The target is a cyclic nucleotide-binding domain-containing protein from Leptothrix ochracea.

Target sequence: MSAMNYENLMHVVQSLNTEDAFRIRIDHFQWRTLANYISPQDFRAGDHLILEGDRDRTVYFLEQGSVQLYPGVSNPGGRVMVLRPGAVLGEIGLFRDGPQVVNAEAMTPVVAWALRLPRFEEMVLRAPALAVEVMRAAGGVVVARARASLHRQGSSGPSMTVY

Starting nanobody sequence: QVQLQESGGGLVQPGGSLRLSCAASGRIFSDDFVSWFRQAPGKEREFVAVADGRINRTFYADSVQGRFTVSRDDAKNTVYLQMNSLKPEDTAVYYCAIYRPTSPIIADVYWGQGTQVTVSA

Predicted complex (target, then binder):
Amino acid sequence: MSAMNYENLMHVVQSLNTEDAFRIRIDHFQWRTLANYISPQDFRAGDHLILEGDRDRTVYFLEQGSVQLYPGVSNPGGRVMVLRPGAVLGEIGLFRDGPQVVNAEAMTPVVAWALRLPRFEEMVLRAPALAVEVMRAAGGVVVARARASLHRQGSSGPSMTVY
Amino acid sequence: QVQLQESGGGLVQPGGSLRLSCAASGRIFSDDFVSWFRQAPGKEREFVAVADGRINRTFYADSVQGRFTVSRDDAKNTVYLQMNSLKPEDTAVYYCAIYRPTSPIIADVYWGQGTQVTVSA
Repeated sequence: MSAMNYENLMHVVQSLNTEDAFRIRIDHFQWRTLANYISPQDFRAGDHLILEGDRDRTVYFLEQGSVQLYPGVSNPGGRVMVLRPGAVLGEIGLFRDGPQVVNAEAMTPVVAWALRLPRFEEMVLRAPALAVEVMRAAGGVVVARARASLHRQGSSGPSMTVY
Repeated sequence: QVQLQESGGGLVQPGGSLRLSCAASGRIFSDDFVSWFRQAPGKEREFVAVADGRINRTFYADSVQGRFTVSRDDAKNTVYLQMNSLKPEDTAVYYCAIYRPTSPIIADVYWGQGTQVTVSA
């Protein structure tokens, strides 16, 4: 196998066991196909993968490092989401257009694989079964993060922040 | 709730050294991320260093790599930033932060009040 290094990404995606894990159920051949639609990117600690207000709909798959998600201009303290290798971020971009409402900031050096929206649209045309599995797994992440927000509030009137 | 207080800042000549301390009012947990940030006048707060407790690794901004060292003494509930070979562009208010996991995907973030470091030209 050439040194594309997507096998490390596959391993961490399959190994992550958080409630918000990207639970894609595809075989090794389908992983190889998926790898044709994603591109690795390096981020330095402190870099933003997603900046609030941007209309970029790129989805990232985290291979190395940790990323914090927070709303607002800067992290004022309080509660943030922290994503580890195997996690996905920007998943909302598969479902809707609109400005980003959170920042994604690297807490450590990060290697993440980008699925840009035009590449996902090509996947829908050329590998529709794979595209459906990507959407289903991303939808699971959305649901899990929404549920986690509701349980953290503990109020009688739920307040939800979709990351 | 954890309160953080930085100390050890001051005025120093270029090439000099300082050691910043960040005293926590409670325990620092092994899983905590312990980070240092800085903010110069008129600039946004920027990352300096992190100790990732879950994997026991440290990482640095390119601008300080090889000059700064972050460490933690959990028995003393204290985090340190050793700053060597200081340059005028290191002049800033330095903040420590603790990211404390409260679930597999959520952390609470605590900020210190900051300590001024001034490197005179």

Every structure here is a computed model of target and binder, and every outcome is a prediction, not a measurement.

## Round 1: positions 105 and 109

We begin in the binder's CDR3 loop, with I to L at position 105 and V to I at position 109. I105 rests against the target's T18, E19, D20 and M81, and V109 against its G77 and V80. Their backbones hydrogen-bond to those of target V82 and G78, respectively.

The variant is predicted to bind worse, so the starting design remains our reference, the best so far. Both backbone bonds survive and I109 adds packing on target G78, but L105 packs only against target D20. Leucine's different branching may fit less snugly here.

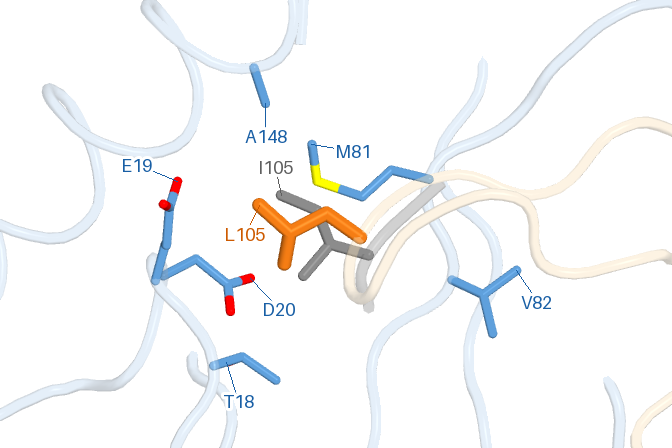
I to L at position 105 near target T18, E19, D20 and M81, with the old side chain gray, the new one orange and target residues blue. Each close-up shows one of several predicted models, with close polar atoms joined by dashes; the text follows the consensus of the predictions, so the two can differ.

## Round 2: positions 54, 105 and 106

This round combines R to L at position 54, in CDR2, with I to L at position 105 and I to V at position 106. R54 sits near the target's similarly charged R84, while I106 touches its R79, M81 and R152.

The design scores about level with the reference, which stays. L54 lies against target R84, L105 now retains most of isoleucine's contacts, and V106 reaches only target R79. Reduced repulsion may offset the lost packing.

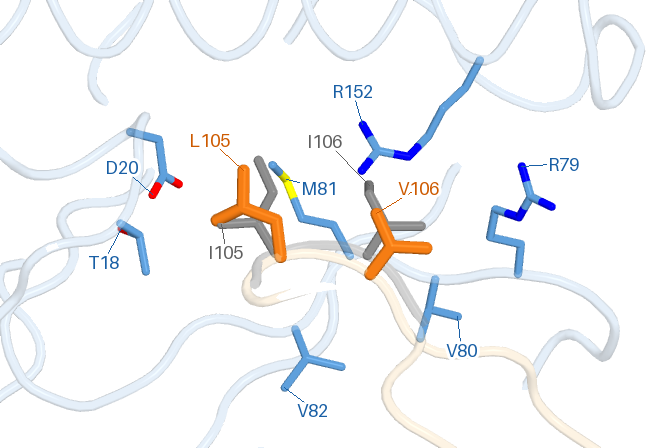
I to L at position 105 and I to V at position 106, among target D20, R79, M81 and R152.

## Round 3: positions 99 and 105

Next come Y to A at position 99 and I to E at position 105, both in CDR3. Y99 hydrogen-bonds to target Q68 and leans on its V80 and M107, while I105 borders its acidic E19 and D20.

The pair comes out behind in the prediction. A99 only grazes target M107, and E105 brings a negative charge close to target D20. Either the missing ring or the repulsion could be responsible.

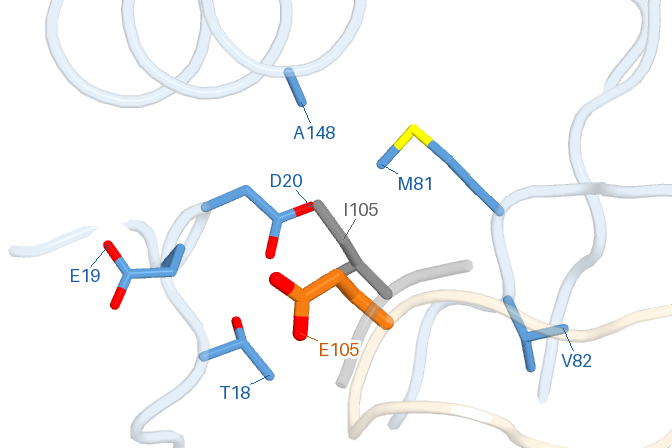
I to E at position 105, beside target T18, E19 and D20.

## Round 4: positions 50 and 56

CDR2 receives V to I at position 50 and N to G at position 56. V50 scarcely reaches target M107 and T108, and N56 has no consistent partner.

This design is predicted to bind better and becomes the reference. I50 settles against target M107, while G56 makes no lasting contact. Isoleucine's extra carbon plausibly fills a gap beside the hydrophobic methionine, though glycine could also help by altering the loop.

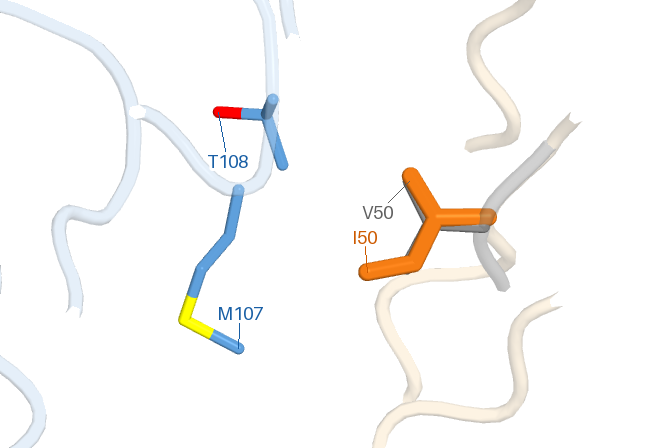
V to I at position 50, with target M107 and T108.

## Round 5: positions 33, 54 and 107

The changes are F to N at position 33, R to D at position 54 and A to I at position 107. F33, in CDR1, covers target S66, V82 and M107. R54 lies against target R84, and A107 shares a backbone hydrogen bond with target V80.

The variant scores far below the reference. It cannot be placed reliably on the target, so there are no new contacts to read. Losing the aromatic ring is one plausible cause among the three changes.

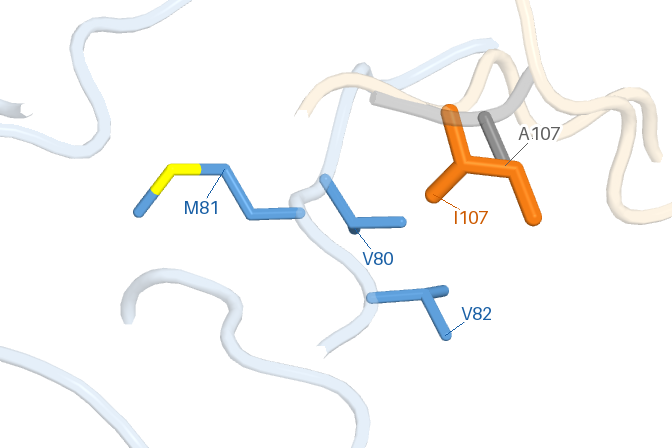
A to I at position 107, alongside target V80, M81 and V82.

## Round 6: positions 33, 50 and 109

Here F to N at position 33 joins I to F at position 50 and V to S at position 109. F33 and I50 both touch target M107, and V109 touches target V80.

Predicted binding is much worse. F50 contacts target M107 and T108, but N33 merely brushes target Q68. S109 gains a hydrogen bond to the target's G78 backbone and loses the packing on its V80. The polar replacements probably leave too much hydrophobic surface uncovered.

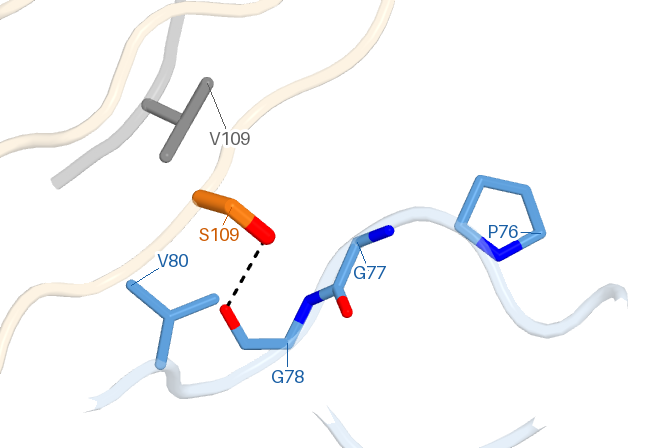
V to S at position 109, near target G77, G78 and V80.

## Round 7: positions 53 and 104

This round pairs G to L at position 53, in CDR2, with P to E at position 104, in CDR3. G53 has no regular target contact. P104 touches target T18, and its backbone hydrogen-bonds to target R84.

The design comes out far behind in the prediction and is dropped. No dependable arrangement of the complex emerges, so contacts cannot explain the result.

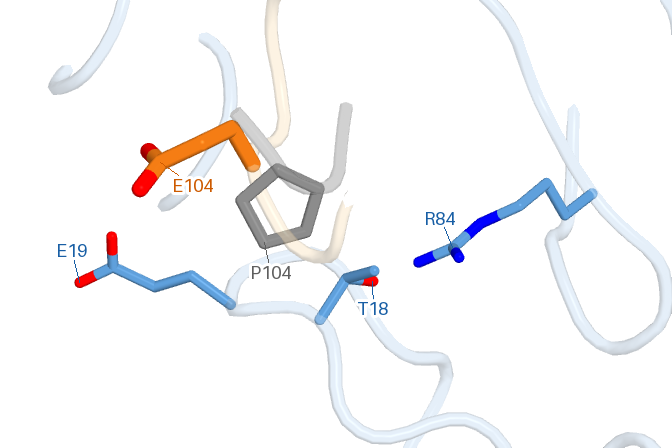
P to E at position 104, with target T18, E19 and R84.

## Round 8: positions 33, 99 and 106

Now we have F to S at position 33, Y to F at position 99 and I to V at position 106. The two original rings share target M107, while I106 meets target R79 and M81.

This combination scores well below the reference, and its placement is uncertain. Serine removes one ring, and phenylalanine lacks tyrosine's hydrogen-bonding hydroxyl, so the patch around target Q68 and M107 may suffer twice.

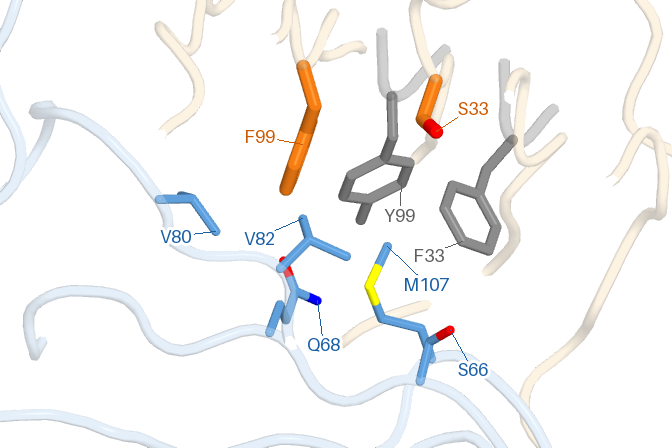
Y to F at position 99 and F to S at position 33, around target S66, Q68 and M107.

## Round 9: positions 33 and 105

Two leucines enter: F to L at position 33 and I to L at position 105. F33 spans target S66, V82 and M107, and I105 meets target T18 through D20 and M81.

The variant is predicted to bind far worse. L33 hardly reaches target M107, and L105 packs only against target D20. Hydrophobicity alone seems insufficient, and the breadth of the ring may matter.

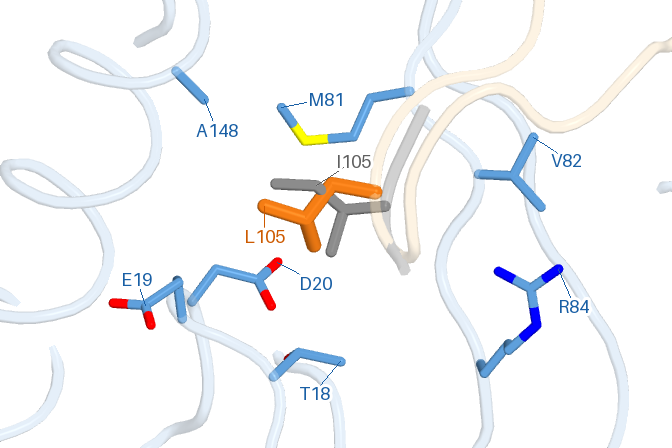
I to L at position 105, near target T18, D20 and M81.

## Round 10: positions 54, 57 and 106

Three changes shift the charge: R to A at position 54, R to E at position 57 and I to E at position 106. R54 adjoins target R84, R57 in CDR2 has no steady partner, and I106 rests on target R79 and M81.

The design scores above the reference and replaces it. E106 forms a salt bridge with target R152 while still touching its R79, and A54 has little contact with target R84. A more negative binder probably suits this arginine-rich surface, although no single change can take the credit.

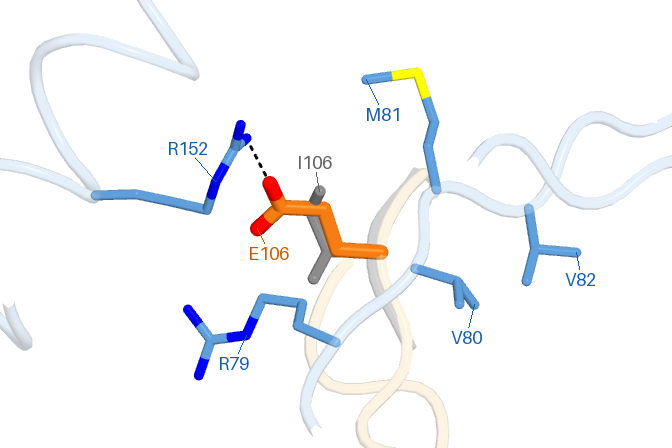
I to E at position 106, with target R79, M81 and R152.

## Round 11: positions 53, 102 and 104

G to L at position 53 and P to E at position 104 return, together with T to V at position 102 in CDR3. Neither G53 nor T102 contacts the target consistently, and P104 now only skims target T18 and V82.

The trio comes out ahead in the prediction, giving a new reference. V102 lies against target R79, while L53 finds no stable partner. E104 touches target T18 and hydrogen-bonds to the backbone of target E19, despite their matching charges. The contrast with round 7 could reflect V102, the changes kept from round 10, or both.

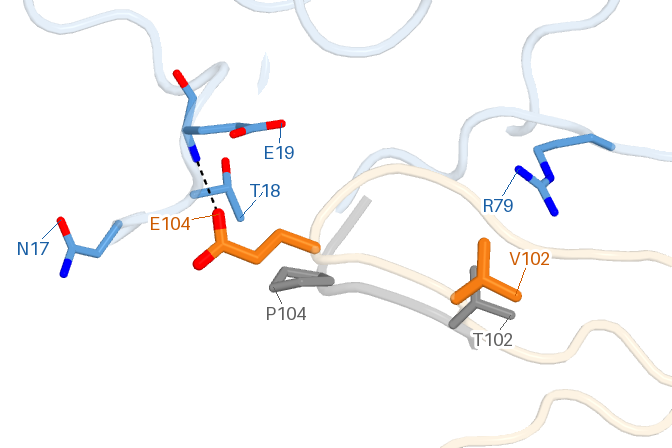
P to E at position 104 and T to V at position 102, near target T18, E19 and R79.

## Round 12: positions 50, 52 and 59

CDR2 takes I to K at position 50, D to S at position 52 and F to L at position 59. In the reference, I50 touches target M107 and T108, D52 forms a salt bridge with target R84, and F59 covers target T108 and P109.

Predicted binding is far worse, with no trustworthy model of the complex. Likely costs include a charge in a hydrophobic spot, a lost salt bridge and a missing ring.

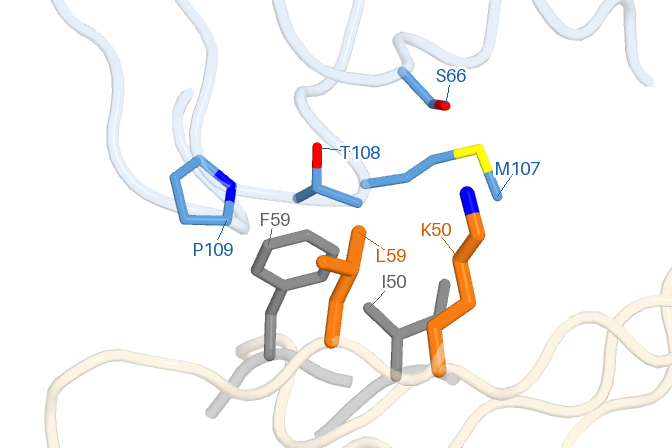
I to K at position 50 and F to L at position 59, by target M107, T108 and P109.

## Round 13: positions 50, 52 and 108

I to K at position 50 now accompanies D to N at position 52 and D to G at position 108. I50 sits on target M107, and the aspartates pair with target R84 and R79, respectively.

The variant falls far below the reference, and its position on the target is unresolved. Removing two acids and adding a lysine probably undermines the charge match.

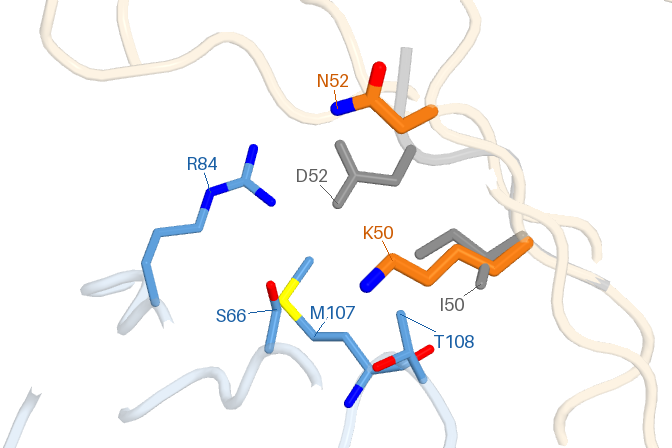
I to K at position 50 and D to N at position 52, overlaid on the reference's pose near target R84, M107 and T108.

## Round 14: positions 104 and 107

In CDR3, the changes are E to L at position 104 and A to V at position 107. E104 hydrogen-bonds to the backbone of target E19, and A107 to that of target V80.

This pair is predicted to bind worse. V107 keeps its bond and adds contact with target V82, but L104 loses the bond to target E19. Elsewhere, binder D52 loses its salt bridge to target R84. The lost interactions may outweigh the added packing.

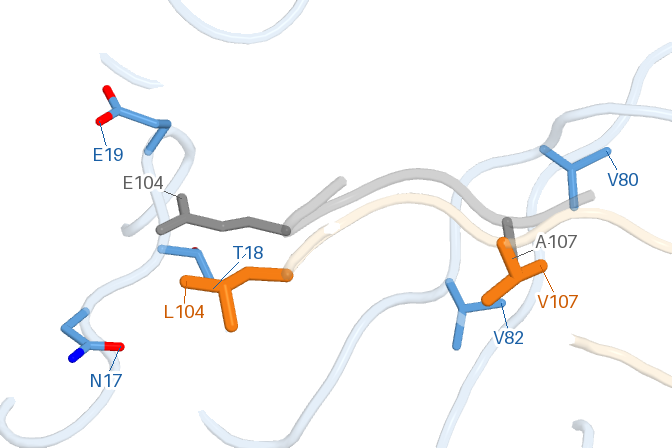
E to L at position 104 and A to V at position 107, with target T18, E19, V80 and V82.

## Round 15: positions 104, 106 and 108

Three acids change: E to D at position 104, E to D at position 106 and D to T at position 108. Their target partners are the E19 backbone, R152 and R79, in that order.

The prediction is roughly a tie, and the reference stays. Both shorter acids preserve their interactions, while T108 gives up the salt bridge to target R79. That bridge appears dispensable in this setting.

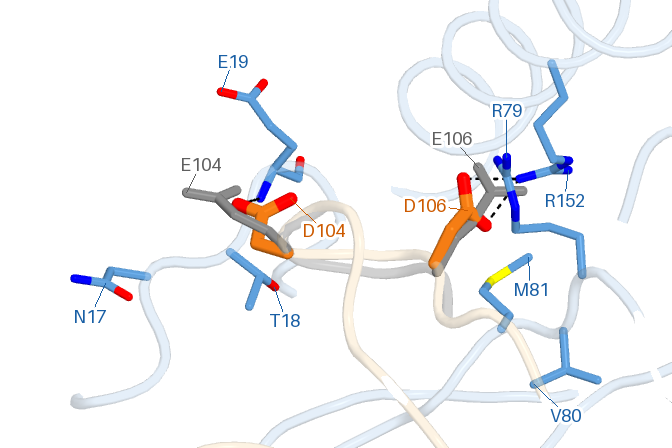
E to D at positions 104 and 106, near target T18, E19, R79 and R152.

## Round 16: positions 104, 105 and 107

E to D at position 104 comes with I to R at position 105 and A to F at position 107. E104 bonds to target E19, I105 touches target D20 and M81, and A107 pairs with the target's V80 backbone.

The design scores about even with the reference and is not kept. R105 makes a salt bridge with target D20 but approaches the target's positive R145. F107 rests on target V82, while D104 loses its hydrogen bond. Gains and losses may cancel.

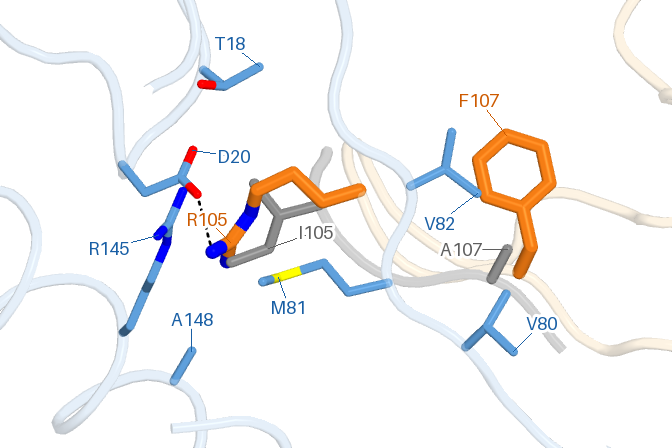
I to R at position 105 and A to F at position 107, among target D20, V82 and R145.

## Round 17: positions 106 and 107

Two neighbors change, E to K at position 106 and A to E at position 107. E106 bridges to target R152 and touches its R79, while A107 bonds to target V80.

The variant comes out far behind in the prediction, without a reliable bound arrangement. Lysine would probably be repelled by the two arginines, and glutamate may sit poorly beside the target's V80 and V82.

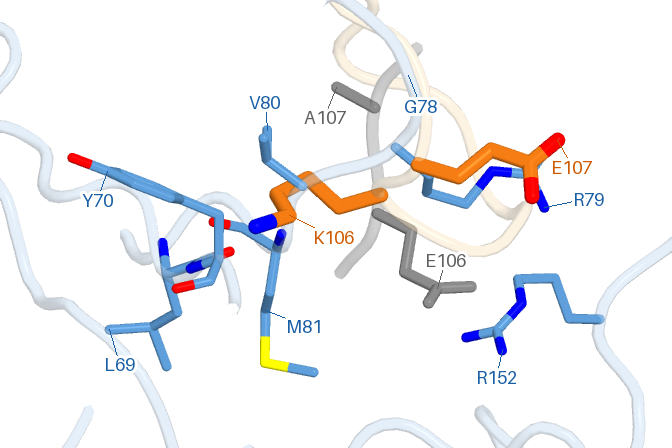
E to K at position 106 and A to E at position 107, overlaid on the reference's pose near target R79, V80 and R152.

## Round 18: positions 33, 52 and 109

This round brings F to L at position 33, D to G at position 52 and V to W at position 109. F33 contacts target S66, V82, R84 and M107, D52 pairs with target R84, and V109 rests on target V80.

The design is predicted to bind much worse, and the model cannot settle where it sits. The lost ring, the missing salt bridge and tryptophan's bulk could each contribute.

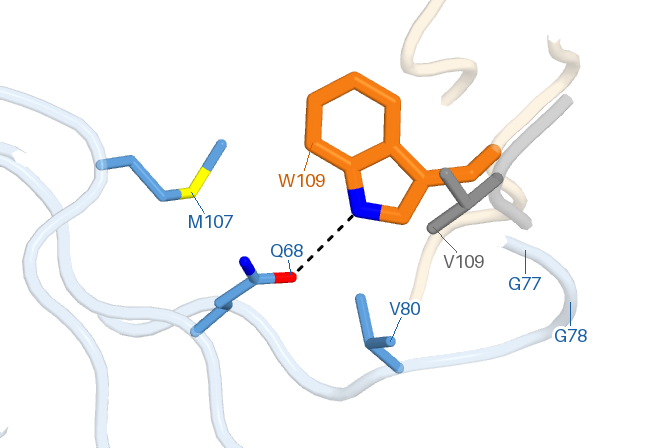
V to W at position 109, near target G77, G78 and V80.

## The resulting design

The best design is the reference from round 11, which is predicted to bind far better than the start. It carries I50 and G56 from round 4; A54, E57 and E106 from round 10; and L53, V102 and E104 from round 11.

Final sequence: QVQLQESGGGLVQPGGSLRLSCAASGRIFSDDFVSWFRQAPGKEREFVAIADLAIGETFYADSVQGRFTVSRDDAKNTVYLQMNSLKPEDTAVYYCAIYRPVSEIEADVYWGQGTQVTVSA

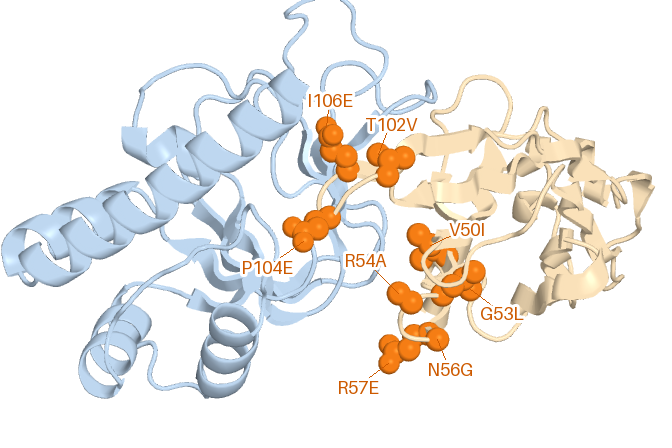
The whole final complex, with the target pale blue, the binder pale orange and side chains that differ from the start as orange spheres.

## What this target wants

The predictions favor a CDR3 whose backbone at positions 105, 107 and 109 hydrogen-bonds to target V82, V80 and G78. Isoleucine, alanine and valine serve well there, though arginine at 105 and phenylalanine at 107 are tolerated in one combination. They also favor hydrophobic cover around target M107 through P109: aromatic rings at binder positions 33, 59 and 99, and isoleucine at 50. Tyrosine at 99 adds a hydrogen bond to target Q68.

Around that core, the models prefer acids at binder positions 52 and 106, facing target R84 and R152. Glutamate at 104 can reach the target's E19 backbone, although its value seems to depend on context, and the acid at 108 looks less essential.

The predictions argue against lysine at binder positions 50 and 106, an acid at 105, and especially losing the ring at 33, since every design without it scores far below its reference. Because the changes always come in groups, each of these preferences remains an inference.